Scientist: The target is an ArsR/SmtB family transcription factor from Succinimonas amylolytica.

Target sequence: MGVREDARRIKALSDESRLAVMLALRHGEKCACTLMTELGISQPTLSHHMRILCDSGLVSARKDGKWVLYSISALETASFRSMIASYTKAETEAAGAGGKENS

Starting minibinder: NDESEEEAKNALFDLNIAVNIGLGIIDKNNKKYKDPELKKAGDKADAKALEVMKFIEKKDLKGAEKAFKEYEKLAKEYAKVLKKVKKEKDGQ

The predicted pose of the binder on its target:
């Protein structure tokens, strides 16, 4: 089990500024300068938050010429939602064992 | 070891975001003021920022840090030129 890694991924969103970064990226990719300006935060603060988000995989970076553009990773955020479901879905007794019919 | 590797990865990330923010700032101010001296200073800083990014791609922290020190000098020169250009605009 990757509980330690899962906890790190969950902690990546446990911050108002990092949630604001995710909201800013919902409408498309952005460079760091634009993110810093829109969020009204300092360069060291943005660097701290982007490192956490990128290390978590929820934000990805791509190079476009001299620019680095940040975006929400569709694949990793889908994986994140599945991971959250695995910790928040209760199973009672053996009735919760796998093999349930599809609905 | 793994701790040293993680520290280098974090340092490279910090350098990368620093030079990318600088690229954006220079682009915006050069477009706003359209001053030839400002553009000349910006081009020098941008060229060094690209060198930093090349070292980052190689995961060469020592090379990236050395180039970044030169970048910081050029970014400071850019800031001095920018301050002059702003003063001239406000002084009119």
């Amino acid at each position: 089990m990757g509980v330690r890694e899962d906890a790190r991924r969950i902690k990546a969103l446990s911050d108002e500024s990092r949630l604001a970064v995710m909201l800013a990226l919902r409408h498309g990719e952005k460079c760091a300068c634009t993110l810093m300006t829109e969020l009204g935060i300092s360069q060291p603060t943005l660097s701290h938050h982007m490192r956490i988000l990128c290390d978590s995989g929820l934000v990805s970076a791509r190079k476009d010429g001299k620019w680095v553009l940040y975006s929400i990773s569709a694949l990793e955020t889908a994986s994140f939602r599945s991971m959250i479901a695995s910790y928040t879905k209760a199973e009672t007794e053996a009735a919760g064992a796998g093999g349930k019919e599809n609905s | 070891n793994d701790e040293s590797e993680e520290e280098a990865k974090n340092a490279l990330f910090d350098l990368n975001i620093a030079v990318n923010i600088g690229l954006g700032i220079i682009d915006k101010n050069n477009k706003k003021y359209k001053d030839p001296e400002l553009k000349k200073a910006g081009d020098k800083a941008d060229a060094k920022a690209l060198e930093v990014m090349k070292f980052i791609e190689k995961k060469d922290l020592k090379g990236a840090e050395k180039a970044f020190k030169e970048y910081e000098k050029l970014a400071k020169e850019y800031a001095k030129v920018l301050k002059k250009v702003k003063k001239e605009k406000d002084g009119q």

Every structure and effect on binding here is computed, not measured in an experiment.

What's the predicted binding outcome of N10Y with N20D in the binder?

Colleague: A large reduction. On the binder's first helix, N10 rests against target R51, and N20 hydrogen-bonds to the backbone of target V68. The candidate can't be placed reliably, so its contacts are unknown. Aspartate lacks asparagine's hydrogen-bond donor, which may matter, but either mutation could be responsible.

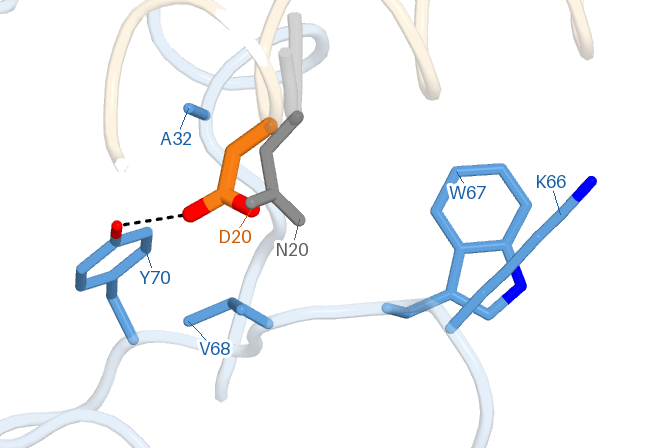
N20D near target A32, K66, W67, V68 and Y70, with the old side chain gray, the new one orange and target residues blue. Here and below, any dashes link polar atoms that lie close in one sampled model; a bond that most other predictions lack is treated as absent in the text.

Scientist: If you tried F13L with K28F, what would you anticipate?

Colleague: A steep decline in predicted binding. Binder F13 lies against M50, R51 and C54 on a target helix, while K28 only grazes target T37. No dependable pose emerges. Leucine may cover that helical patch less well, though the pair leaves the cause open.

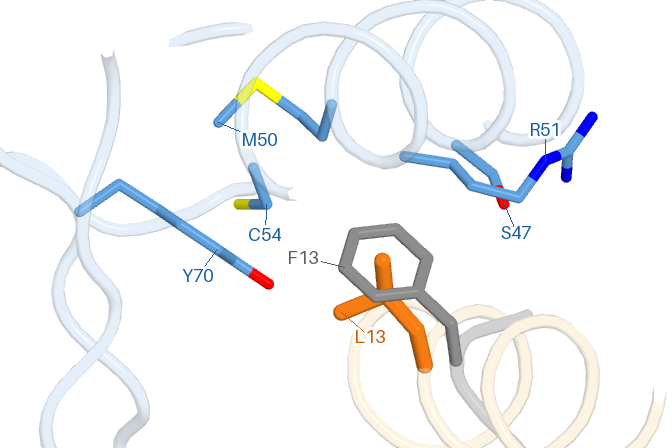
F13L beside target S47, M50, R51, C54 and Y70.

Scientist: Relative to the starting design, still our reference, is D14Q with L23Q tighter or looser?

Colleague: Much looser, as modelled. Binder D14 hydrogen-bonds to target S47 and forms a salt bridge with R51, while binder L23 leans on target K66 and W67. The new arrangement is uncertain, but glutamine removes a charge at one position and adds polarity at the other.

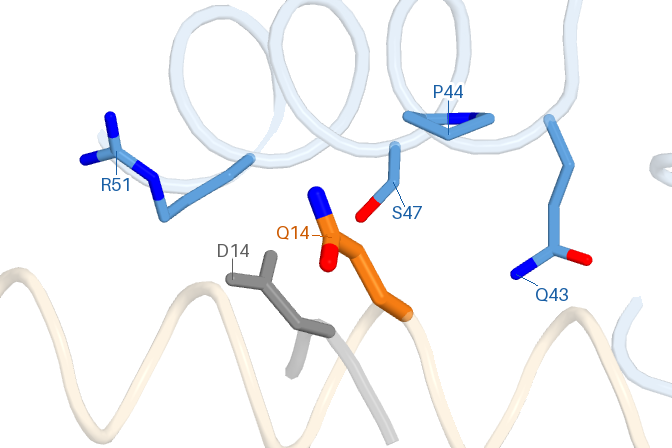
D14Q beside target Q43, P44, S47 and R51.

Scientist: What's the outcome of A18L with L23A?

Colleague: A large predicted reduction, with no trustworthy placement. Binder A18 only brushes target Q43. Leucine could crowd that spot, or alanine at 23 could be too short to reach target K66 and W67.

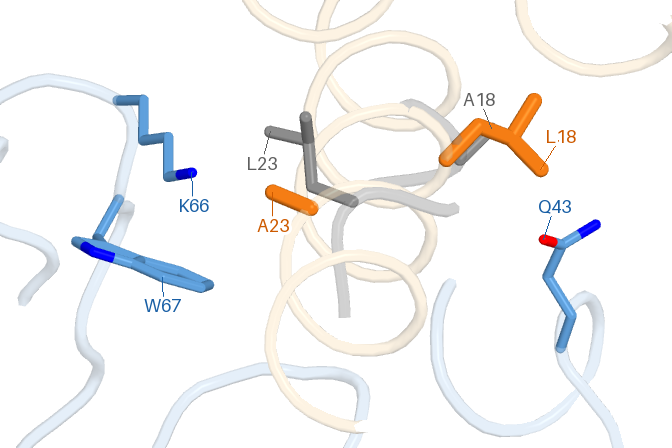
L23A and A18L with target Q43, K66 and W67.

Scientist: What would you expect from F13I with D14E?

Colleague: A decline in predicted binding. Isoleucine stays hydrophobic and glutamate stays acidic, so shape and reach may matter around target S47, M50 and R51. The candidate's position is too uncertain to confirm that.

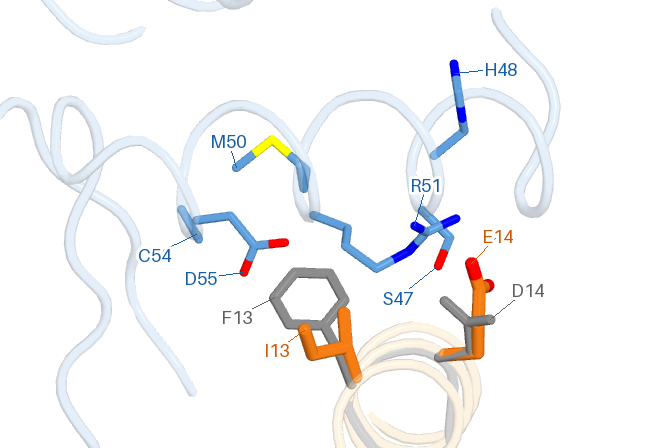
D14E and F13I laid onto the earlier design's pose, near target S47, M50, R51 and C54.

Scientist: Is E57L tighter or looser than the reference?

Colleague: Far looser, by prediction. E57, on the binder's second helix, forms a salt bridge with K63 on a target strand. The candidate has no reliable pose, but leucine cannot pair with that charge, suggesting the acid matters.

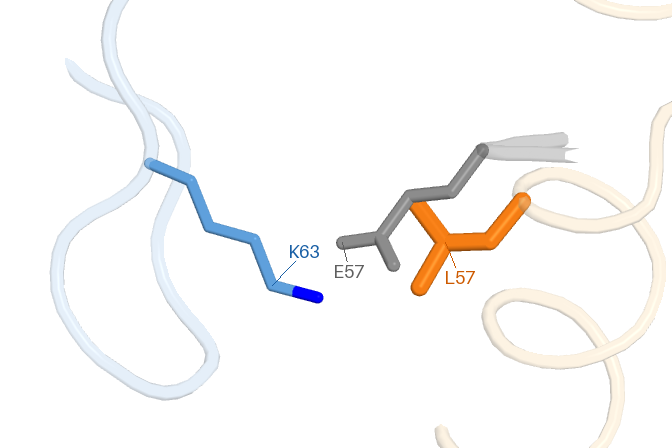
E57L beside target K63.

Scientist: What does G24N do to binding?

Colleague: It's predicted to reduce it. Binder G24 scarcely meets target C33 and W67, whereas asparagine presses against both. The added contact brings no benefit, perhaps because there is little room for a side chain.

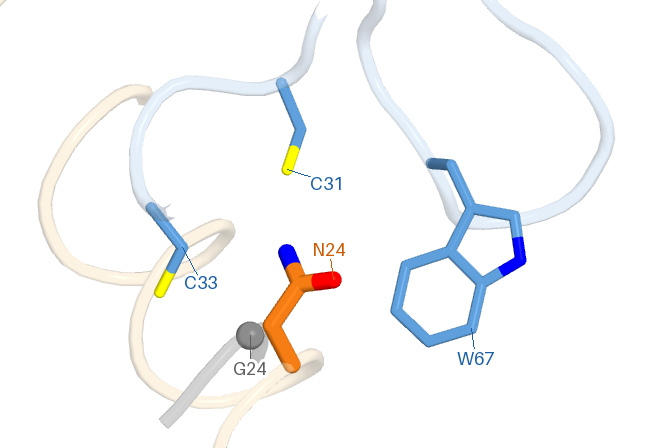
G24N beside target C31, C33 and W67.

Scientist: If you tried N10Q with K28V, what would you anticipate?

Colleague: A predicted decline, so the starting design remains the reference. Glutamine lengthens the amide that lay against target R51, and valine removes a charge near target T37. Without a credible pose, the contacts don't explain the loss.

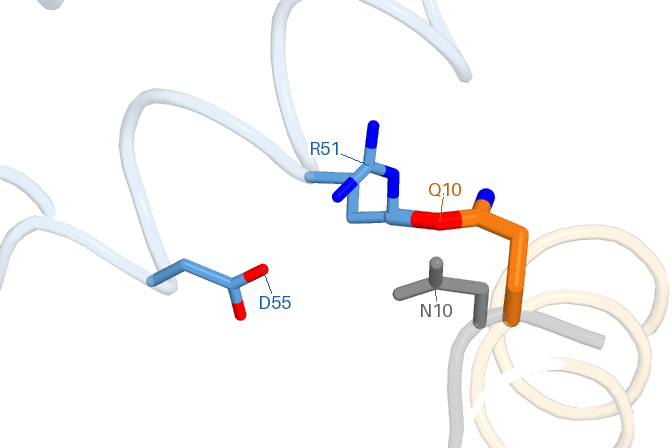
N10Q beside target R51 and D55.

Scientist: Is L23Y with M53D tighter or looser?

Colleague: Tighter, as computed, and it becomes the reference. Binder Y23 keeps leucine's partners, target K66 and W67, and its ring may suit the lysine's long chain and the tryptophan's flat face. On the second helix, M53 skimmed target K63, K66 and V68; D53 skims only K66, adding negative charge near it. Neither mutation can take sole credit.

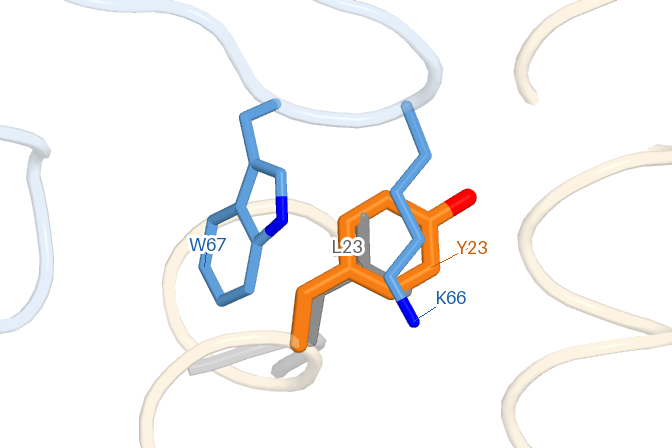
L23Y beside target K66 and W67.

Scientist: What's the binding outcome of I17F?

Colleague: No meaningful predicted shift, so I17 stays. In this reference it contacts target S47, M50 and Y70. Phenylalanine also reaches A32, Q43 and L46, so the site seems to accept a larger hydrophobic group without rewarding it.

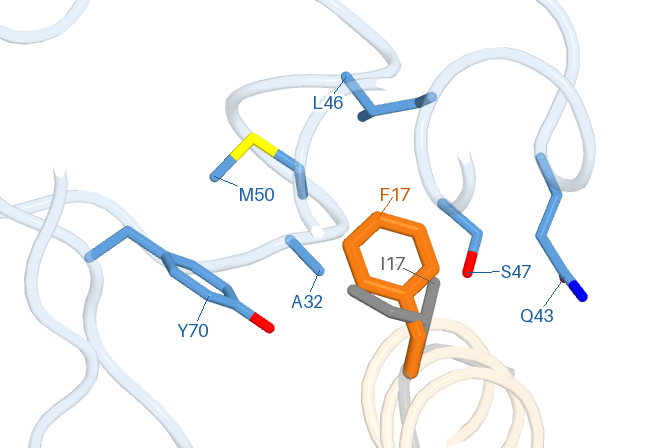
I17F among target A32, Q43, L46, S47, M50 and Y70.

Scientist: What would you anticipate from N16R with E57D?

Colleague: A predicted improvement, and both carry forward. Binder N16 hardly reached target V68 and Y70; arginine settles against V68, though close to the like charge of target K63. Binder D57 keeps the salt bridge to K63 with a shorter side chain. The added packing or an altered bridge might outweigh the repulsion, but the two aren't separated.

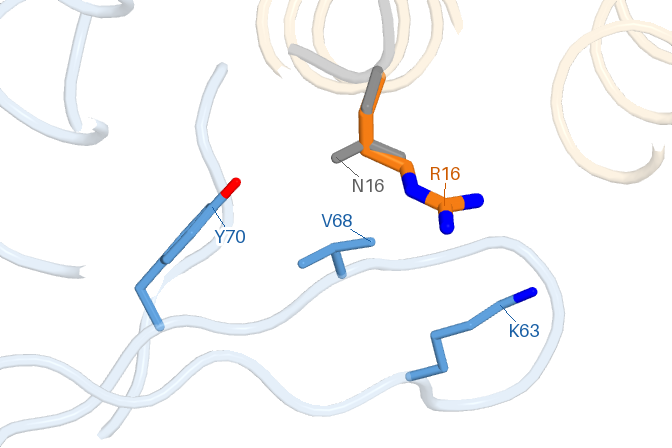
N16R beside target K63, V68 and Y70.

Scientist: Against that reference, is G24M tighter or looser?

Colleague: Much looser in the prediction. Methionine pushes against target C31, C33 and W67, where glycine made almost no contact. A polar and a hydrophobic replacement both do worse, which points to size as the problem.

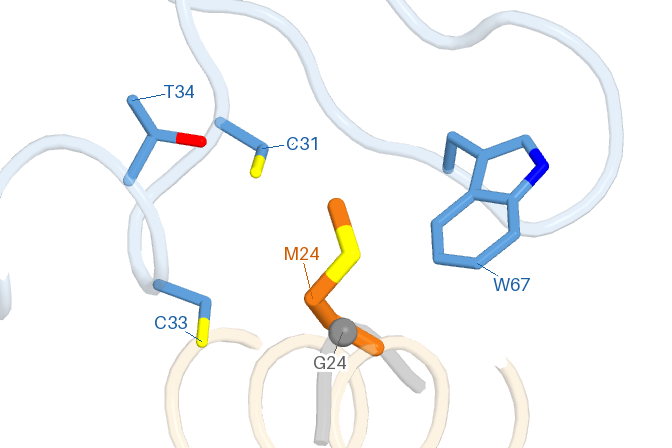
G24M beside target C31, C33, T34 and W67.

Scientist: What's the outcome of F13D with I17Y?

Colleague: A large reduction in expected binding, and no clear docking arrangement. Binder F13 and I17 both lie against target M50 in the reference. Putting a charge and a hydroxyl into that region could be costly, since both would prefer water or a polar partner.

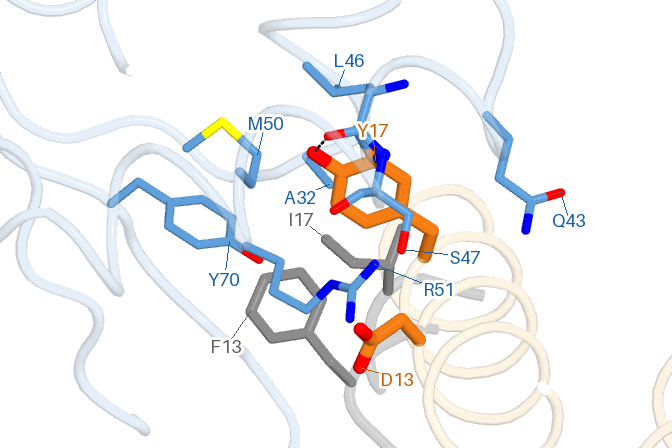
I17Y and F13D near target A32, Q43, L46, S47, M50, R51 and Y70.

Scientist: If you tried N20Q, what would you expect?

Colleague: Improved predicted binding, making this the reference. Binder N20 touched target V68 and hydrogen-bonded to its backbone. Glutamine retains both interactions, adds a hydrogen bond to the backbone of target K66, and rests against W67. The extra methylene probably lets the amide reach both the strand and the adjoining loop.

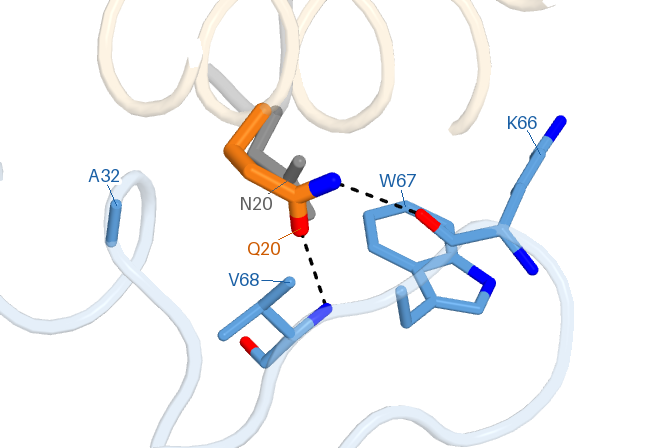
N20Q beside target A32, K66, W67 and V68.

Scientist: Is K9R with A18R tighter or looser?

Colleague: Neither; predicted affinity roughly matches the reference, which stays. Binder R18 gains packing against target Q43, but R9 loses lysine's salt bridge to target D55. Binder D14 also trades its bridge with target R51 for a hydrogen bond to Q43. The gains and losses may cancel.

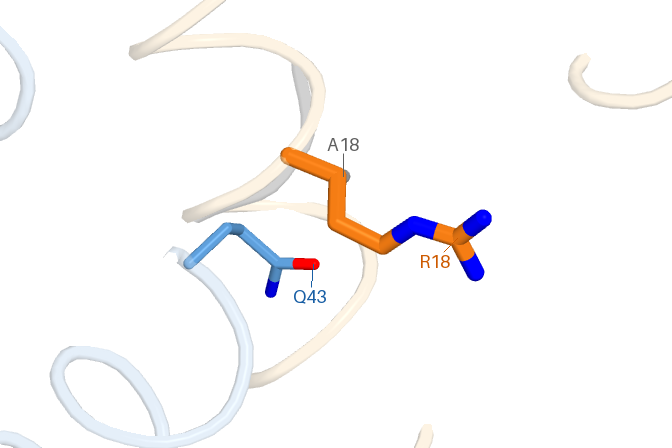
A18R beside target Q43.

Scientist: What's the binding outcome of I17D?

Colleague: A large predicted reduction. Binder I17 rests on target S47 in this reference; aspartate keeps that contact and adds a hydrogen bond to target Q43. That bond probably can't repay the cost of drawing a charge out of water.

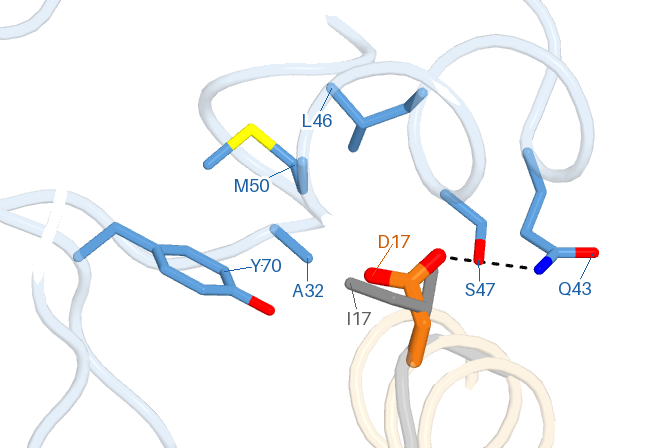
I17D among target A32, Q43, L46, S47, M50 and Y70.

Scientist: What would you anticipate from F13D alone?

Colleague: A sharp decline in modelled binding. The ring's packing against target M50, R51 and C54 disappears, and aspartate only brushes S47 and R51. An opposite charge near R51 is apparently no substitute for that hydrophobic surface.

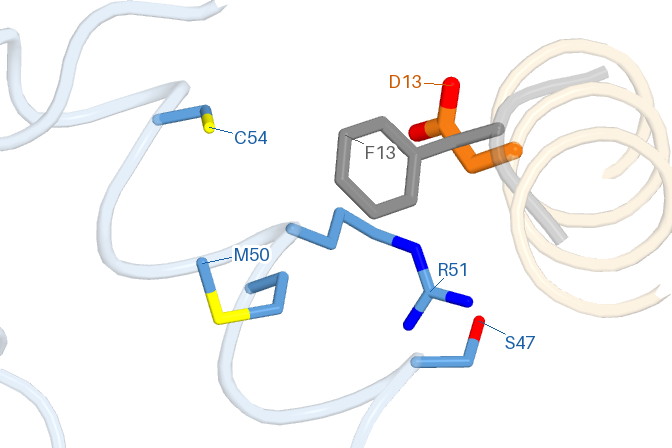
F13D beside target S47, M50, R51 and C54.

Scientist: Which design comes out best overall?

Colleague: The one carrying N16R, N20Q, L23Y, M53D and E57D. It is predicted to bind far better than the start, with a confidently modelled interface.

Final sequence: NDESEEEAKNALFDLRIAVQIGYGIIDKNNKKYKDPELKKAGDKADAKALEVDKFIDKKDLKGAEKAFKEYEKLAKEYAKVLKKVKKEKDGQ

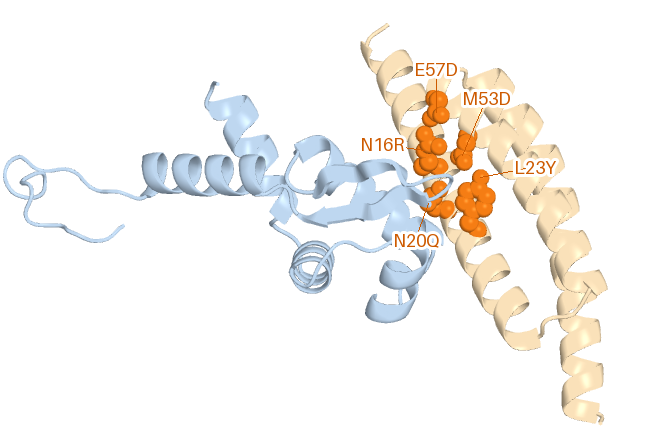
The final complex, with the target pale blue, the binder pale orange and side chains that differ from the start as orange spheres.

Scientist: So what does this target want from a binder?

Colleague: Against the target's helices, the predictions favor hydrophobic side chains: phenylalanine at binder position 13 on target M50, R51 and C54, and isoleucine or phenylalanine at 17. Binder I21, never varied, covers target A32, M36 and Q43. Alongside, binder D14 pairs with target R51, and binder K9 with target D55.

At the target's strands and loop, they favor glutamine at 20 for backbone hydrogen bonds and an acid at 57 for target K63. Binder Y23 on target K66 and W67 belongs to the preferred design, as do R16 and D53, though each arrives with another mutation. Unchanged binder D27 and D46 meet target W67 and K66, respectively.

They disfavor aspartate at 13 or 17, losing the acid at 57, and bulk in place of G24, even where the replacement adds contacts.